The target, a putative alpha-ketoglutarate-dependent dioxygenase (AlkB-like 6, isoform X2) from Penaeus, or possibly one domain of it: MDRQCVKLTQSLCPQWLQHQMDRITGLGVFGEKKPNHVLVNEYLPGQGIMPHEDGPLFYPTITTISLGGPCQLNLYRPHTSMQNHSEEQDEGTENGEQNGEENSNNLEYDLEARYVGSLLLEARSLLVLQEDLYVTFLHGIEETKQDVVTDRILNLGSCTVNVGDTVERSTRISLTIRHVPRVIKAKLLLGKNRR

The starting design, a 90-residue minibinder: MRSLEIFFFEDGYPVFRPVDDDGGVRSPSDSNAALIIFRKGDDIIVRFLPDENFESVREKVKEIRKKNPELELLAVFLLENGKSYVYDNF

A model of the two together, with the target as the first chain:
């Protein structure tokens, strides 16, 4: 088929996306690595993602381009090395606790107590989470249809909102750009079996 | 929430993986999905199209552009029967 008639030319990376990845690479946030992975997420109002870390399989830098509607990214302290059950194995509950303290052992999952602050991610913004923020803190997005701006927003000086404002959620697209070392194409083509 | 992973390689075409947010089993060889990216002025617009093949996506892109001549097509990412394709022009 004639290339002009079909206008179908496969490429290694679309020019627009390659430009964005090159700009990010130019920031030096990946050291000597080049990003080779993009996760595209679509968030509708009311959708979010549970607090998490991205794990050890990625180069420890996350970069995220936000498109469309804004959201608040919440940051939480990790389940610390001070896991209290460890620290007070000599104290506390002697014995006899069948599973009664299971809920209390899950207090380390109390996200409210571990909340440290938020980043307001506006359209066309670039987020960079490196080193400490990548490996130490959890990040997540609440499942709400609006966010109230508080003084716990750490990048408030870079935003156009004021404390007390209510910001409505709308469809947000995120492009999370990362580096995955030693990816083998054949394993990807086999699907989720390899995980 | 809908998600798509894209892996890029220096010496080959990229590989796409649809991300299942429920952790269910998915057959990669039967997976179909498309991601269409447009620019409208300073904004980027993304359309997710599940279960679309090449011809269906092509027709939808044509229809969208006819109805919205101000949109600039930036990319089409297509996963068809487990094979990944990327197009700058469509």

The site centres on the target strand from Asn36 to Tyr43, which pairs with the binder's first strand through backbone hydrogen bonds. The binder also covers a largely hydrophobic target patch around Leu12, Pro14, Trp16 and Leu17, and meets a helical stretch bearing Lys185, Leu188 and Leu189. Every structure and binding effect described here is inferred by computation, not observed in an experiment. Each step edits the incumbent, the best design so far, and is compared with it.

Q: In the binder's loops, Phe9 rests on target Val183, Lys185 and Leu188, and Pro14 on target Leu12. What do F9L and P14V do together?

A: The pair is predicted to weaken binding, so the starting design stays. Leu9 keeps target Val183 and Lys185 but misses Leu188, and Val14 only grazes target Ser11, Leu12 and Cys13. Binder Tyr13 also loses target Leu12. A smaller side chain at 9 or a loop freed of its rigid proline could each be responsible.

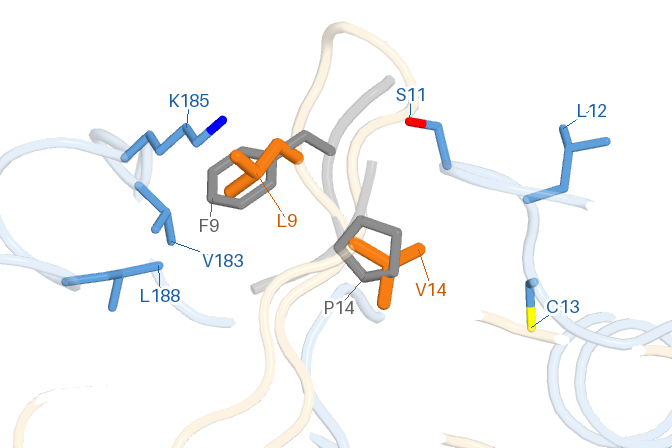
F9L and P14V near target Leu12, Val183, Lys185 and Leu188, with old side chains gray, new ones orange and target residues blue. Only one of the repeated predictions is pictured each time, with dashes for its possible hydrogen bonds; the text counts only contacts that most of the models share.

Q: Binder Leu4, in the first strand, makes a backbone hydrogen bond with target Val40, and binder Ile37, in the third, lies against target Trp16. How do L4W and I37V fare?

A: Predicted binding is stronger, and this design becomes the incumbent. Trp4 keeps the same backbone bond and Val37 still meets target Trp16, so the contacts do not explain the gain. The large indole may cover the paired strands better, or valine may fit more easily, but neither edit is tested alone.

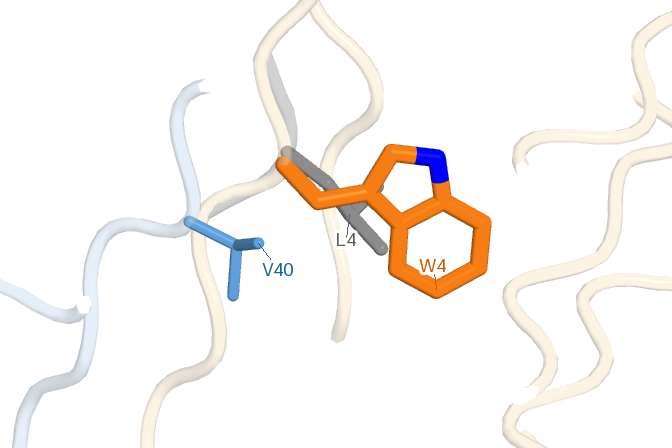
L4W beside target Val40.

Q: Binder Ile6 sits midway along the first strand, its backbone bonded to target Val38. What follows from I6N?

A: This edit is predicted to weaken binding greatly and is dropped. The binder can no longer be placed on the target with confidence. Isoleucine is hydrophobic and favors strands, whereas asparagine is polar and suits them poorly, so the edit probably undermines the pairing beside the target's valines.

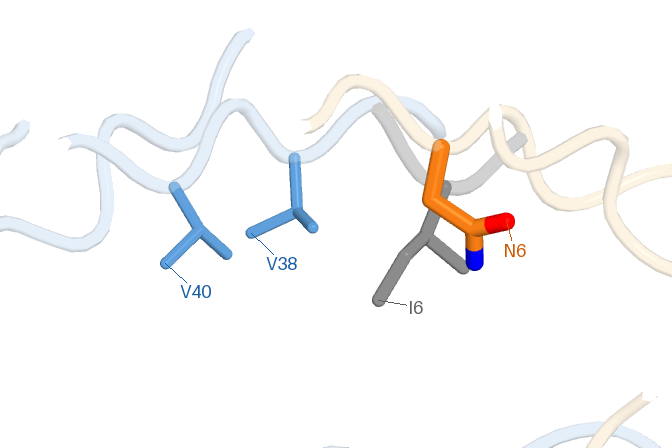
I6N with target Val38 and Val40.

Q: Binder Glu5, also in the first strand, lies against target His37 and hydrogen bonds to it. Phe54, in the binder's helix, touches target Arg3 and Leu8. What about E5L with F54L?

A: Predicted binding is much weaker, and the incumbent stands. Leu5 still touches target His37 but cannot hydrogen bond through its side chain, and Leu54 retains only target Leu8. Binder Phe7 and Phe9 both lose target Val183, and Phe9 loses Leu188 too. The cost may come from the missing carboxylate, the missing ring or both.

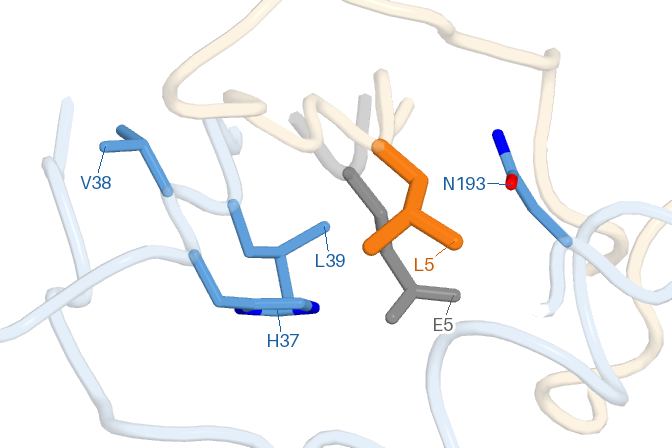
E5L among target His37, Val38, Leu39 and Asn193.

Q: Binder Phe8 ends the first strand, with its backbone bonded to target Asn36 and its ring among target Cys13, Leu17, Met21 and Asn36. Where does F8M lead?

A: It leads to weaker predicted binding and is not kept. Met8 preserves the backbone bond and most of the same neighbors, but falls short of target Met21. A flexible chain probably fills this hydrophobic recess less well than a broad, rigid ring.

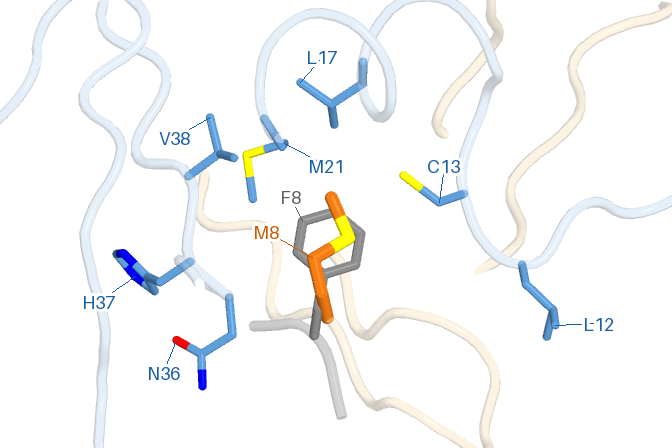
F8M surrounded by target Cys13, Leu17, Met21 and Asn36.

Q: Ala75, in the binder's fifth strand, sits against target Pro14. What happens with A75R?

A: Predicted binding weakens sharply, so the incumbent keeps its alanine. No reliable model of the complex emerges. The likely reason is that a spot fitted to a methyl group has neither room for a long arginine nor a partner for its charge.

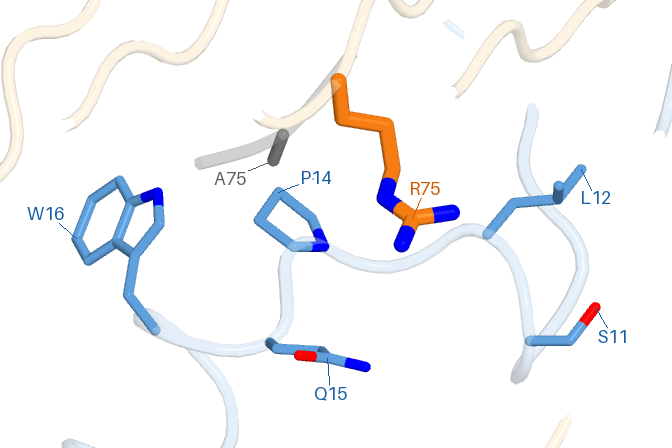
A75R near target Leu12, Pro14, Gln15 and Trp16.

Q: From a loop, binder Tyr13 leans on target Gln10, Ser11 and Leu12. What is the effect of Y13Q?

A: Predicted binding is essentially unchanged, and the incumbent remains. Gln13 gives up those contacts and instead has a hydrogen bond, involving backbone, to target Lys185. The exchange may balance out, or the ring may contribute little to begin with.

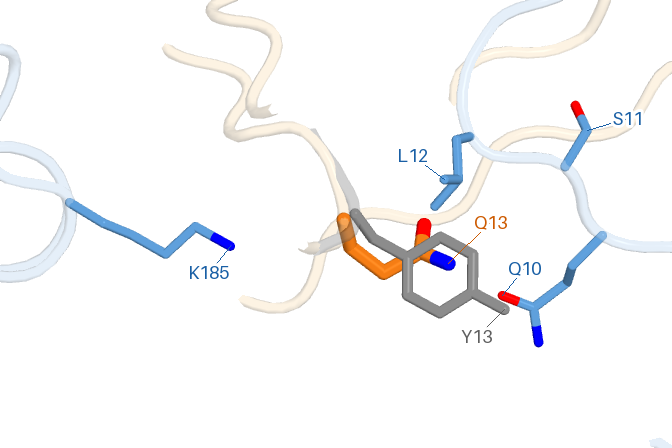
Y13Q with target Gln10, Ser11, Leu12 and Lys185.

Q: Binder Arg2 opens the first strand with a backbone bond to target Glu42, while binder Arg17, in the second strand, lies on target Leu188. How do R2L and R17D play out?

A: Together they are predicted to weaken binding severely, and both are discarded. Leu2 keeps the backbone bond, but Asp17 finds no lasting partner and the binder shifts on the target. Binder Phe7 loses target Val183 and Leu188, and Phe9 loses Val183. Aspartate is probably too short to cover a leucine as arginine's long stem does, and Leu2 offers no positive charge to target Glu42. Their separate shares are unknown.

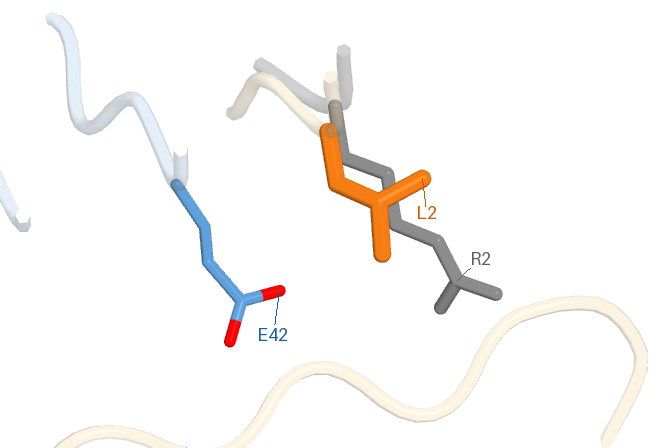
R2L next to target Glu42.

Q: Binder Phe77, in the fifth strand, presses on target Pro14. What does F77I bring?

A: The edit is predicted to weaken binding and is set aside. Ile77 still touches target Pro14, and binder Asp88 gains a contact with target Gln15, so no lost partner accounts for the result. Aromatic faces stack well on proline rings, which a branched aliphatic side chain may not reproduce.

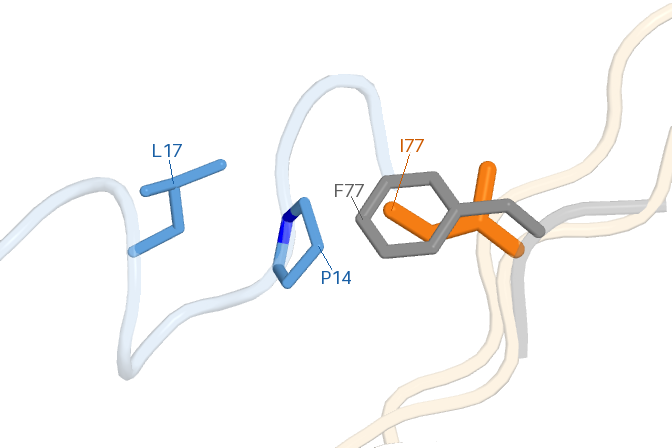
F77I beside target Pro14 and Leu17.

Q: Binder Trp4 pairs with the backbone of target Val40, and its neighbor Glu5 hydrogen bonds to target His37. What comes of W4R with E5Q?

A: Predicted binding is far weaker, and the incumbent holds. The binder's position on the target becomes uncertain, so no new contacts can be trusted. Arginine may be a poor replacement for a hydrophobic residue beside target Val40. This step also shares the loss of the Glu5 charge with E5L, which suggests that the charge matters, though a second edit clouds both cases.

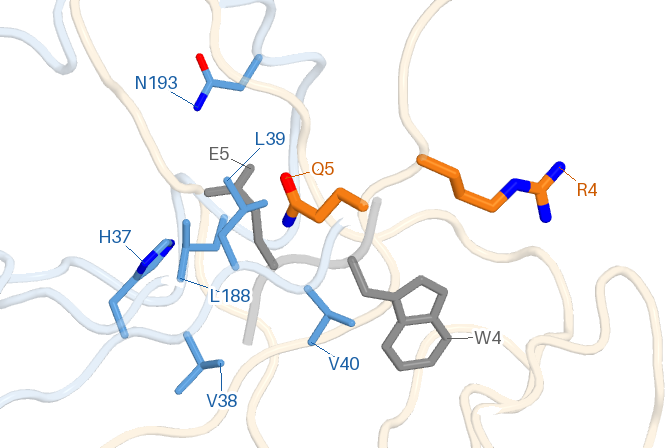
W4R and E5Q, laid onto the earlier design's pose, near target His37, Val38, Leu39 and Val40.

Q: Leu74, in the binder's fifth strand, is in contact with target Trp16. How does L74F turn out?

A: Predicted binding is weaker, so leucine stays. Phe74 still meets target Trp16, but elsewhere binder Phe7 and Phe9 lose target Val183, and Phe9 also loses Leu188. The bulkier ring may fit poorly against the tryptophan and disturb how the binder sits.

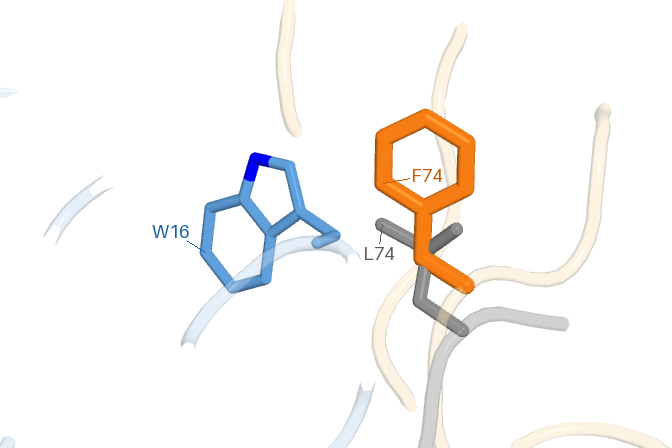
L74F against target Trp16.

Q: Binder Phe7, in the first strand, touches target His37, Val183 and Leu188. What results from F7T?

A: This edit is predicted to strengthen binding and joins L4W and I37V in a new incumbent. Thr7 touches only target Leu188. Binder Asp11 gains a salt bridge with target Arg182, and binder Val46 now meets target Glu42. Meanwhile binder Phe9 loses target Val183, binder Tyr87 loses target Leu8, and the salt bridge from binder Asp43 to target Arg124 disappears. Threonine is small and favors strands, so it may support the pairing while letting the target's helical stretch settle more comfortably.

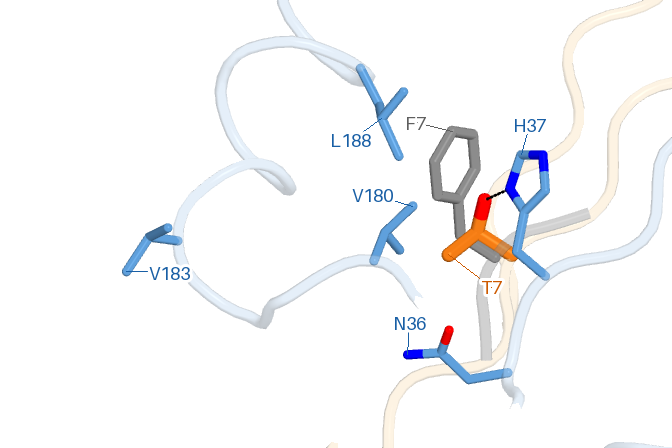
F7T among target Asn36, His37, Val180, Val183 and Leu188.

Q: Pro28, in a binder loop, just brushes target Gly191. What does P28R do?

A: Predicted binding stays about level, and the edit is not adopted. Arg28 has no persistent target partner. Small gains, such as binder Trp4 touching target Val40 and Glu42, accompany small losses, such as binder Thr7 leaving target Leu188. Position 28 is probably too peripheral to matter much.

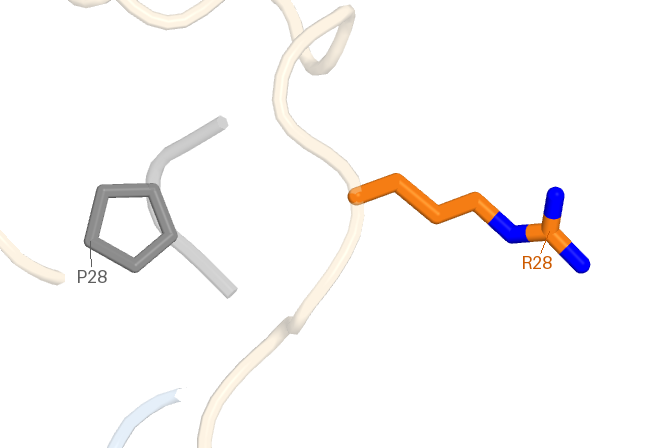
P28R, with the old binder laid onto the new pose and no target residue close enough to draw.

Q: Binder Arg26, in the same loop, makes no regular contact with the target. What is the outcome of R26E?

A: Reversing the charge makes little difference to predicted binding, and the incumbent is retained. Glu26 only skims target Lys192, probably too loosely for the opposite charges to help. Binder Asp43 regains its salt bridge with target Arg124, while binder Glu5 loses its hydrogen bond to target His37, which suggests that this bond is not indispensable.

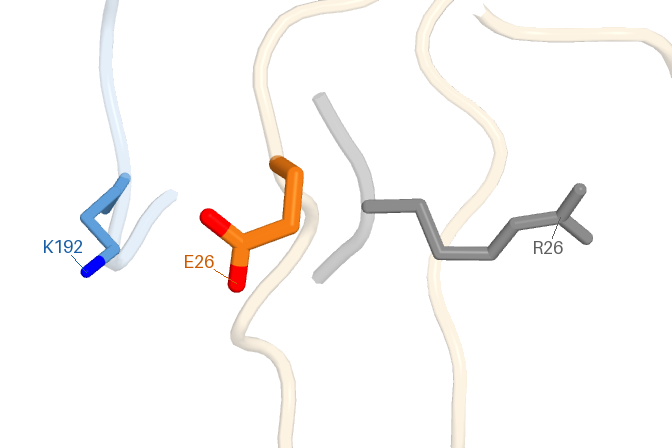
R26E near target Lys192.

Q: Binder Pro28 lies at the fringe of target Gly191, and nearby binder Asp30 has no consistent target contact. What about P28A with D30N?

A: Again predicted binding hardly moves, and neither edit is kept. Neither new side chain engages the target steadily. Binder Thr7 loses target Leu188 and binder Asp11 loses its salt bridge with target Arg182, with little apparent cost, so that bridge is unlikely to be the whole explanation for F7T.

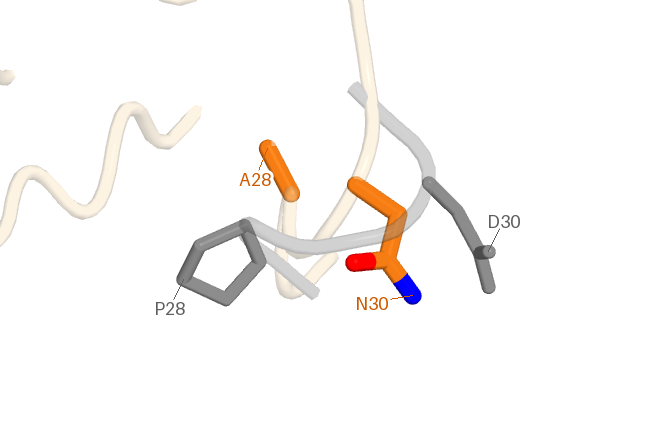
P28A and D30N, with the old binder laid onto the new pose and no target residue near enough to draw.

The best design overall carries L4W, F7T and I37V. Its interface is modelled with confidence, and its predicted binding is much stronger than that of the starting design.

Its sequence is: MRSWEITFFEDGYPVFRPVDDDGGVRSPSDSNAALIVFRKGDDIIVRFLPDENFESVREKVKEIRKKNPELELLAVFLLENGKSYVYDNF

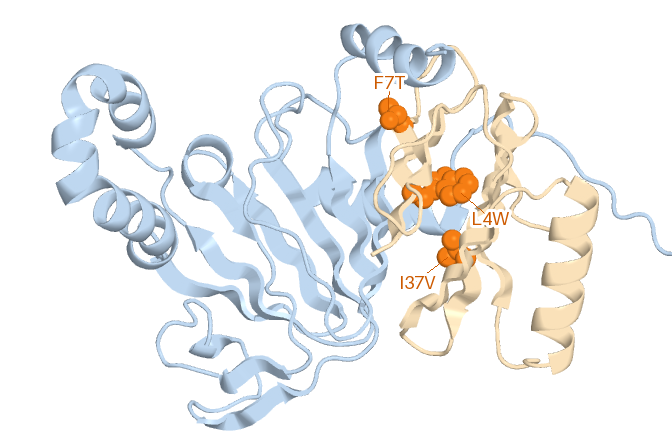
The whole final complex, with the target pale blue, the binder pale orange and the side chains that differ from the start as orange spheres.

For this target, the predictions favor a binder strand whose positions 2, 4, 6 and 8 pair with the backbone of target Glu42, Val40, Val38 and Asn36. Along that strand they favor hydrophobic isoleucine at 6, compact threonine at 7 and a phenylalanine at 8 that reaches target Cys13 and Leu17. Tryptophan at 4 is supported only together with valine at 37.

Around target Pro14 and Trp16, they favor a close hydrophobic fit, with binder Leu74, a small Ala75 and an aromatic Phe77. Binder Arg2, Glu5, Phe9, Pro14, Arg17 and Phe54 also look worth keeping, though each is changed only in a pair. Binder positions 13, 26, 28 and 30 tolerate the edits tried.

The predictions argue against asparagine in the middle of the paired strand, a long charged side chain at 75, extra bulk at 74, and giving up the rings at 8 and 77.